Refining a minibinder against an S24 family peptidase

The starting design was a 67-residue minibinder with three helices, and the model found no reliable way to seat it on its target, an S24 family peptidase from Neisseriaceae. All structures and effects on binding described here were computed from a model's view of the interface, not measured.

Target sequence: MCNNKGCSKSDDPSGDHIRFERLDVIAALGDGYINNETAEVVDFVHVDKAWAREKLGGNLSRIQVITARGDSMQGTIEDGDVLFVDTSVRSFEGEGVYLLSFADGLKAKRLQASVSGGLLVISDNPLYRTETIENDKLEKLIICGKVRGAWHLSGF

Starting binder sequence: SSAAILGRAFFLLPIILIQVRQLSGKKQKKLKKKLKKFIKKYKKYFEGPEADEEMRQTYAEAKAAVQ

A model of the two together, with the target as the first chain:
């Protein structure tokens, strides 16, 4: 009947939630490049305070909330999931899911150290090939942040 | 808030800068024009009191890249 977005007047009645602005970054890239004119706040995400403390750490000012697009991380991140990205992380700091900038756009991928000294760029969807980045290509890798958490908002 | 706007701009700026450096020809020229607009739009935030040294450094690199 009345959807929650239209009927709710109490966003944080107990003080147990933190509000984030969600950006539509993928739609803002346009023809595969950054188009800042369309990086708009799409909506707000209210996050349980305990969850935020555990998953996002203490530097919440560096957390950006964006929408995942595509299926390359299916099984871990679904298309349409809300990603909580720690943008203070700009280099590899251990195995995890990272937001990477490629010439053809932003992509979430799992990074893992290779025994040969490079990085494995892993799509958690097994239909996609793992790539190895080594040598001078490793220094050209652009890490935009580390994904600390993912949420499926449309089911809430 | 001005802090949230600065945070979003700083998230986007290194992405734009690196794509400018990686592309060439017509695509690079178009992206440089977009970067110039970005620099103008967010100047007061990056030069304001809420920007830290990392943000100011990245902003300076972006300005140099469009010269």
């Amino acid at each position: 009947m009345c959807n929650n977005k239209g009927c709710s007047k109490s966003d944080d009645p107990s003080g147990d939630h933190i509000r984030f602005e969600r950006l539509d970054v993928i739609a803002a890239l346009g023809d595969g490049y950054i188009n800042n004119e369309t990086a708009e706040v799409v909506d707000f995400v209210h996050v349980d305070k305990a969850w935020a403390r555990e998953k996002l750490g203490g530097n919440l000012s560096r957390i950006q909330v964006i929408t995942a697009r595509g299926d390359s991380m299916q099984g871990t991140i679904e298309d349409g999931d809300v990603l909580f990205v720690d943008t203070s992380v700009r280099s590899f700091e251990g195995e995890g899911v990272y937001l990477l900038s490629f010439a053809d756009g932003l992509k979430a991928k799992r990074l893992q150290a290779s025994v040969s000294g490079g990085l494995l760029v892993i799509s958690d969807n097994p239909l996609y090939r793992t790539e190895t980045i080594e040598n001078d290509k490793l220094e050209k890798l652009i890490i935009c942040g580390k994904v600390r958490g993912a949420w499926h908002l449309s089911g809430f | 808030s001005s802090a949230a706007i600065l945070g979003r701009a700083f998230f986007l700026l290194p992405i734009i800068l690196i794509q400018v450096r990686q592309l060439s020809g017509k695509k690079q020229k178009k992206l440089k024009k977009k970067l110039k607009k970005f620099i103008k739009k967010y100047k007061k935030y990056f030069e304001g009191p809420e920007a830290d040294e990392e943000m100011r450094q990245t902003y300076a690199e972006a300005k140099a890249a469009v010269q």

Each variant was made from the current lead, the best design up to that point, and compared with it.

1. Changing binder lysine 41 to tyrosine left the predicted chance of binding about the same. The replacement put an aromatic ring in place of a positive charge on helix 2, but the binder's placement stayed uncertain. The starting design remained the current lead.

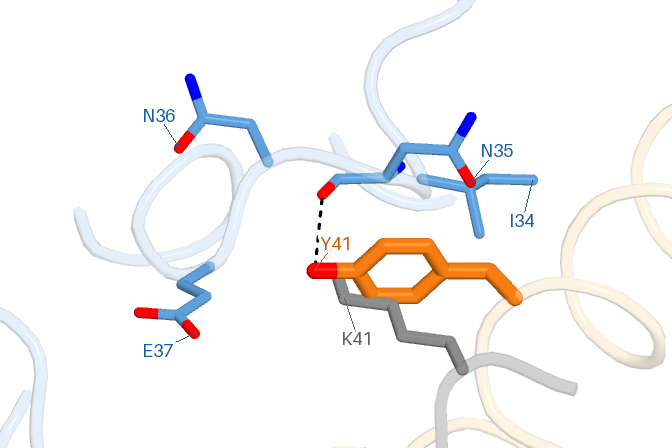
Lysine 41 to tyrosine, with the old side chain in gray, the new one in orange, and target Ile34, Asn35, Asn36 and Glu37 in blue. Each close-up shows one of several predicted models, with close polar atoms joined by dashes; a bond that most other predictions lack is treated as absent in the text.

2. Alanine 4 to leucine, leucine 12 to phenylalanine and isoleucine 18 to valine together made binding neither more nor less likely, by the model. Resizing these hydrophobic side chains on helix 1 gave no dependable docking, and none was kept.

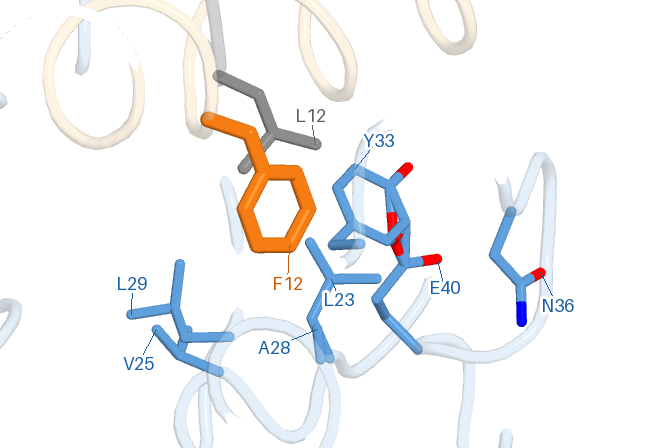
Leucine 12 to phenylalanine, with target residues including Leu23, Val25, Ala28 and Leu29.

3. With phenylalanine 11 to histidine, lysine 27 to aspartate and lysine 34 to proline, the model judged the binder less likely to bind. Proline may have disturbed helix 2, but there were no trustworthy contacts to explain the decline or separate the replacements. The variant was dropped.

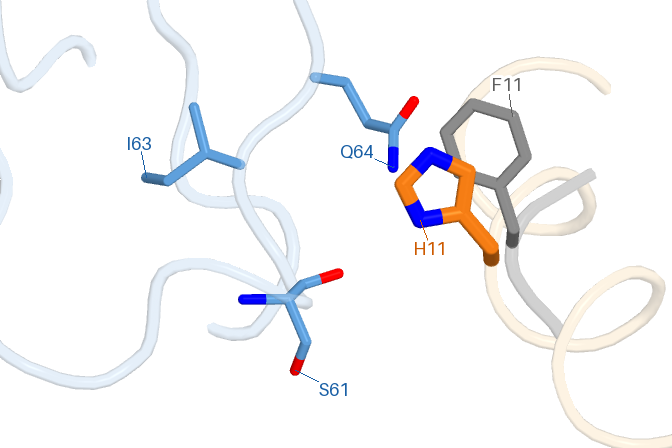
Phenylalanine 11 to histidine, with the old binder laid onto the new pose beside target Ser61, Ile63 and Gln64.

4. Phenylalanine 38 to leucine, paired with glutamate 54 to aspartate, made little difference to the modelled likelihood of binding. On helix 2, Leu38 had no consistent partner, while the shorter acid on helix 3, Asp54, only grazed target Arg62. The current lead stood.

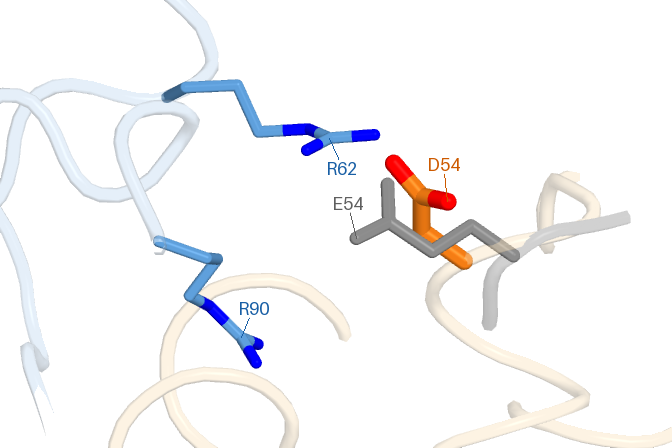
Glutamate 54 to aspartate, with target Arg62 and Arg90.

5. A variant combining alanine 4 to tyrosine, phenylalanine 10 to tryptophan and phenylalanine 11 to glycine was about as likely to bind as the current lead, by the model. Redistributing aromatic bulk along helix 1 left the binder's position unresolved, and the replacements were set aside.

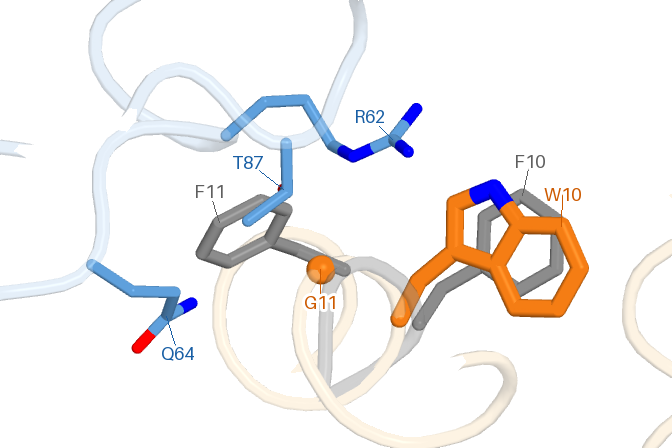
Phenylalanine 11 to glycine and phenylalanine 10 to tryptophan, with the old binder overlaid on the new pose near target Arg62, Gln64 and Thr87.

6. Phenylalanine 10 to tyrosine with glutamate 54 to leucine left the prediction essentially level. One added a hydroxyl to helix 1 and the other removed a charge from helix 3, but no clear interface emerged. Neither was carried forward.

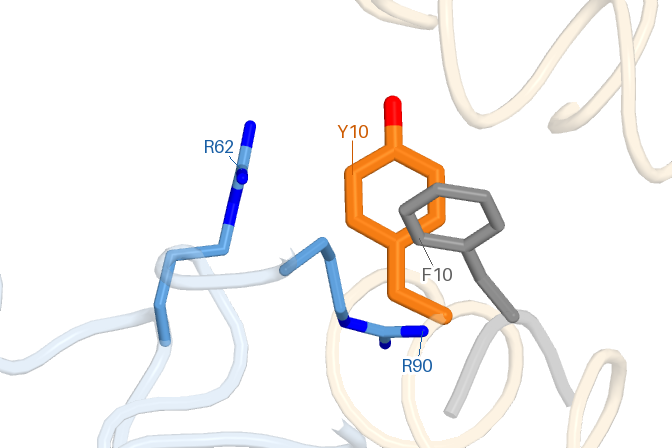
Phenylalanine 10 to tyrosine, with target Arg62 and Arg90.

7. Isoleucine 16 to leucine did not appreciably alter the computed chance of binding. Moving the side chain's branch point generally suits a helix, and Leu16 lay against target Ile34, whereas Ile16 could not be reliably placed. That contact apparently added little, and the starting design stayed in place.

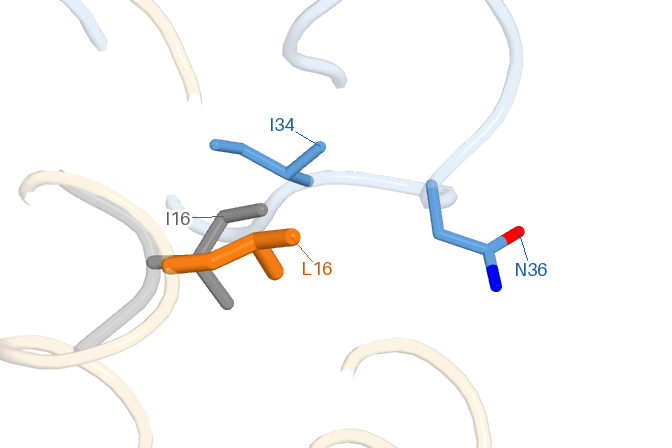
Isoleucine 16 to leucine, with target Ile34 and Asn36.

8. Arginine 8 to glutamate, phenylalanine 11 to leucine and glutamine 19 to alanine gave a variant that was less likely to bind, by the model. Helix 1 had a charge reversed and lost a ring and an amide. With both placements uncertain, contacts could not account for the result, and the variant was discarded.

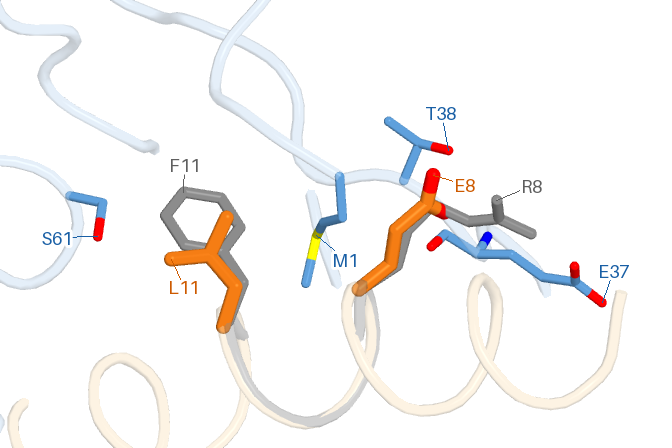
Phenylalanine 11 to leucine and arginine 8 to glutamate, with the old binder overlaid on the new pose and target Met1, Glu37, Thr38 and Ser61 drawn.

9. After glutamine 19 to methionine, the model considered binding about as likely as before. A flexible hydrophobic side chain in place of this helix 1 amide did not settle the binder onto the target, and it was not retained.

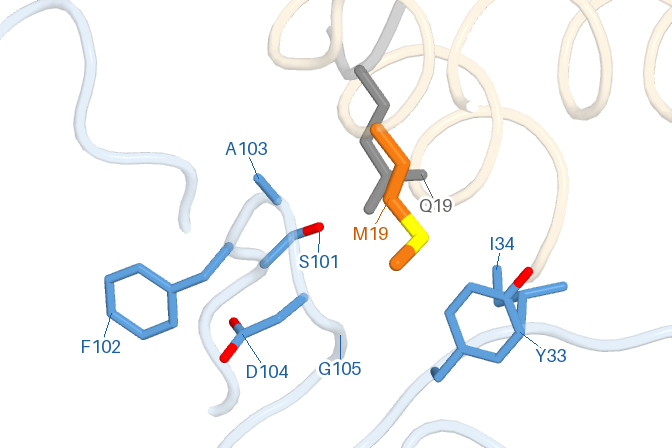
Glutamine 19 to methionine, with target Tyr33, Ile34 and Ser101 through Gly105.

10. Alanine 3 to leucine and leucine 23 to asparagine made the binder far more likely to bind, by the model. Where placement had been uncertain, Asn23, in the loop after helix 1, now hydrogen-bonded to the backbone of target Ala103. Leu3 made no lasting contact. A small amide suits exposed backbone and may have helped position the helix, although neither replacement was tested alone. This variant became the current lead.

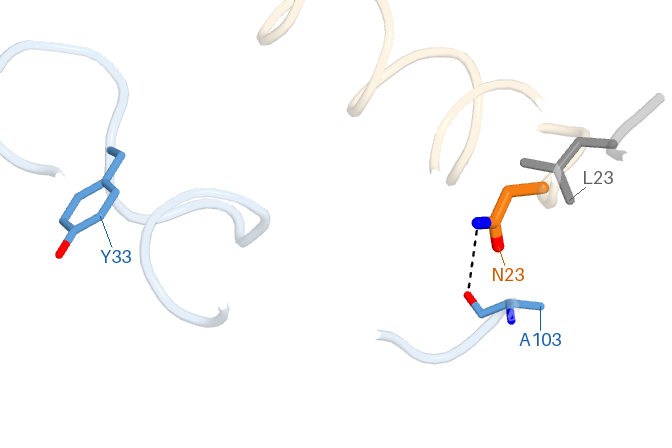
Leucine 23 to asparagine, with target Tyr33 and Ala103.

11. Proline 14 to phenylalanine raised the predicted likelihood of binding. Pro14 had no regular contact with the target, whereas Phe14 rested against target Arg90 and Cys144. Elsewhere, target Arg62 gained packing from binder Phe10 and a salt bridge from Glu54, while binder Ala4 lost contact with target Glu21. The ring probably filled unused space, and removing proline may also have steadied helix 1. The replacement was carried forward.

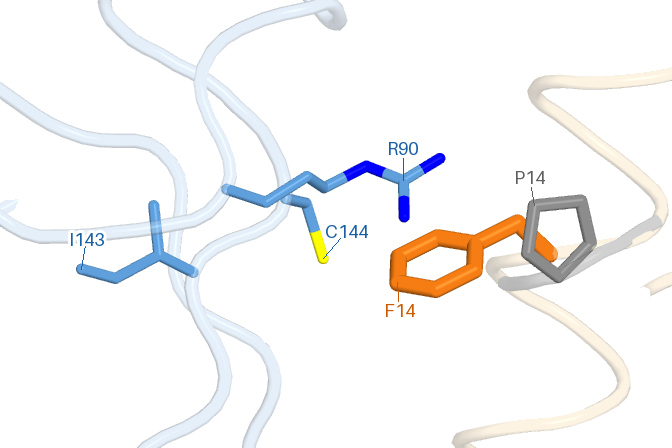
Proline 14 to phenylalanine, with target Arg90, Ile143 and Cys144.

12. Glutamine 22 to arginine made binding less likely in the model. Gln22, at the end of helix 1, had hydrogen-bonded to both the side chain and backbone of target Ser101 and nestled against Ser101, Phe102 and Ala103. Arg22 traded all this for a hydrogen bond to the backbone of target Lys140, suggesting that the longer, charged side chain did not fit the same niche. Glutamine stayed.

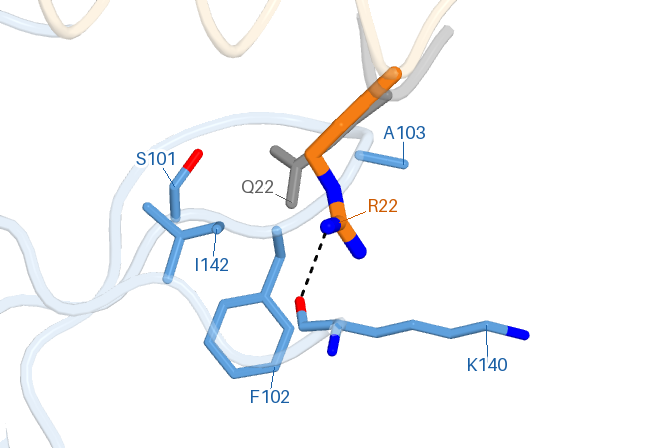
Glutamine 22 to arginine, with target Ser101, Phe102, Ala103, Lys140 and Ile142.

13. Lysine 37 to asparagine had no clear effect on the modelled chance of binding. Lys37 had reached from helix 2 to target Asn36, and the shorter Asn37 held no persistent contact. That interaction therefore seemed dispensable, and the current lead was unchanged.

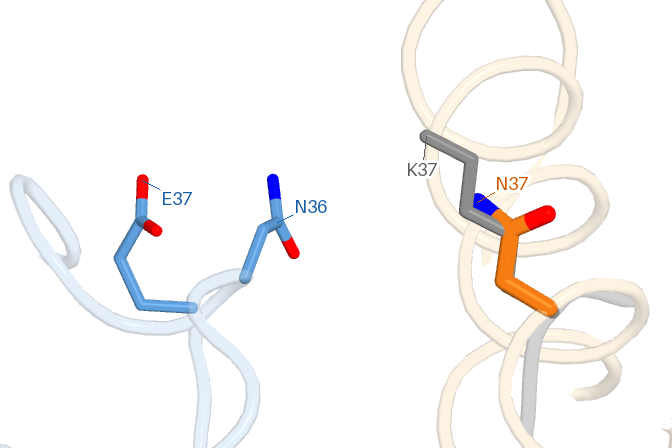
Lysine 37 to asparagine, with target Asn36 and Glu37.

14. With arginine 8 to leucine and asparagine 23 to tryptophan, the binder was far less likely to bind, by the model. Arg8 had formed a salt bridge with target Glu21 and lain against target Leu23 and Val41, but Leu8 kept only the Leu23 contact. Binder Trp23 touched target Ala103 without asparagine's hydrogen bond. Binder Gln19 also lost its contacts with target Leu29, Ser101 and Phe102, though Asp52 gained a salt bridge to target Arg62. Losing polar anchors toward both ends of helix 1 plausibly explained the fall, and the pair was rejected.

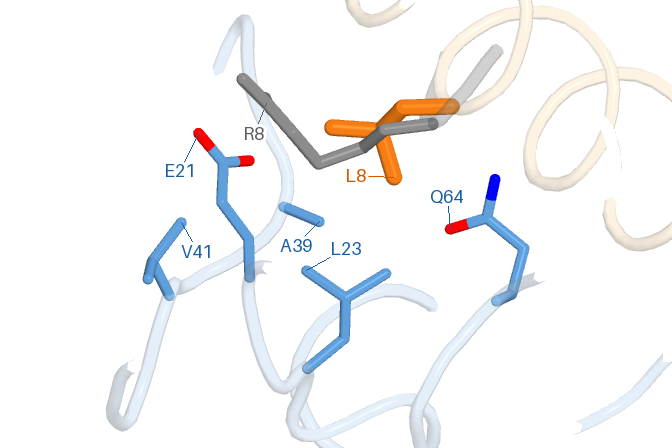
Arginine 8 to leucine, with target Glu21, Leu23, Ala39, Val41 and Gln64.

15. Phenylalanine 11 to tyrosine plus glutamine 19 to isoleucine sharply lowered the predicted likelihood of binding. Phe11 had sat among target Leu23, Gln64, Ile66, Thr87 and Leu99. Gln19 had touched target Leu29 and hydrogen-bonded to Ser101 and the Phe102 backbone. The variant could no longer be placed reliably and was dropped. A hydroxyl in a largely hydrophobic pocket, the missing amide, or both could have been responsible.

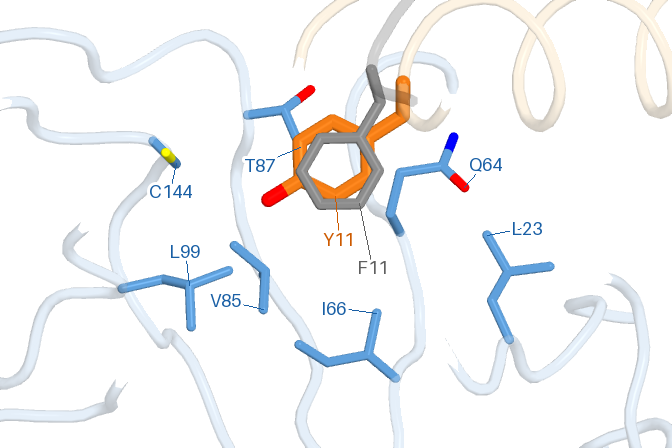
Phenylalanine 11 to tyrosine, with target residues including Leu23, Gln64, Ile66, Thr87 and Leu99.

16. Phenylalanine 10 to histidine, isoleucine 16 to leucine and isoleucine 18 to threonine together made the binder more likely to bind, by the model. Phe10 had leaned on target Arg62, whereas His10 only brushed Arg62 and Arg90. Leu16 settled against target Leu29, which Ile16 had scarcely reached, and Thr18 preserved the contact with target Ile142. Binder Phe14 now also met Ile142, while the backbone of binder Gly7 lost a hydrogen bond to target Gln64. Closer hydrophobic packing may have outweighed the losses, but no single replacement could be credited, and Leu16 alone had changed little in the starting design. All three were kept.

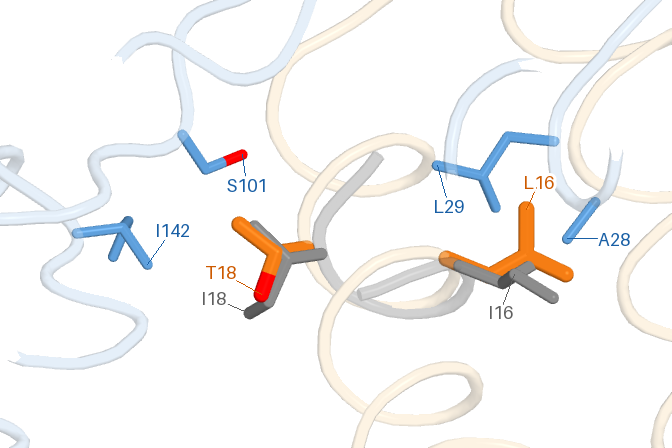
Isoleucine 18 to threonine and isoleucine 16 to leucine, with target Ala28, Leu29, Ser101 and Ile142.

Variant 16 was the best design overall, differing from the start by Leu3, His10, Phe14, Leu16, Thr18 and Asn23. The model placed it with confidence and judged it far more likely to bind than the starting design.

Final binder sequence: SSLAILGRAHFLLFILLTQVRQNSGKKQKKLKKKLKKFIKKYKKYFEGPEADEEMRQTYAEAKAAVQ

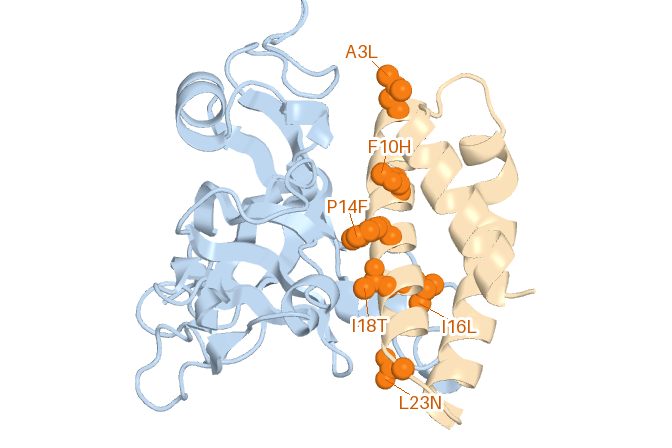
The final complex, with the target in pale blue, the binder in pale orange, and side chains that differ from the start as orange spheres.

Against this target, the predictions favored a helix with a hydrophobic middle and polar anchors on either side. In the middle, binder Phe11 occupied the pocket around target Leu23, Ile66 and Leu99, and Phe14 covered target Arg90, Ile142 and Cys144, with Thr18 also against Ile142. The binder's aliphatic Leu12, Ile15 and Leu16 shared the patch formed by target Val25, Ala28, Leu29 and Leu106.

On one side, the favored design paired the positive Arg8 with target Glu21. On the other, the neutral amides of Gln19, Gln22 and Asn23 hydrogen-bonded to target Ser101 through Ala103. The remaining helices added polar contacts, with binder Lys27 and Lys34 reaching the target backbone at Ala103 and Gly30, Lys41 pairing with target Glu40, and Glu54 with target Arg62 and Arg90.

The predictions argued against proline at binder position 14 and arginine at 22. They also suggested leaving Arg8 and Phe11 in place and avoiding hydrophobic side chains at 19 and 23, although those setbacks all came from combined replacements.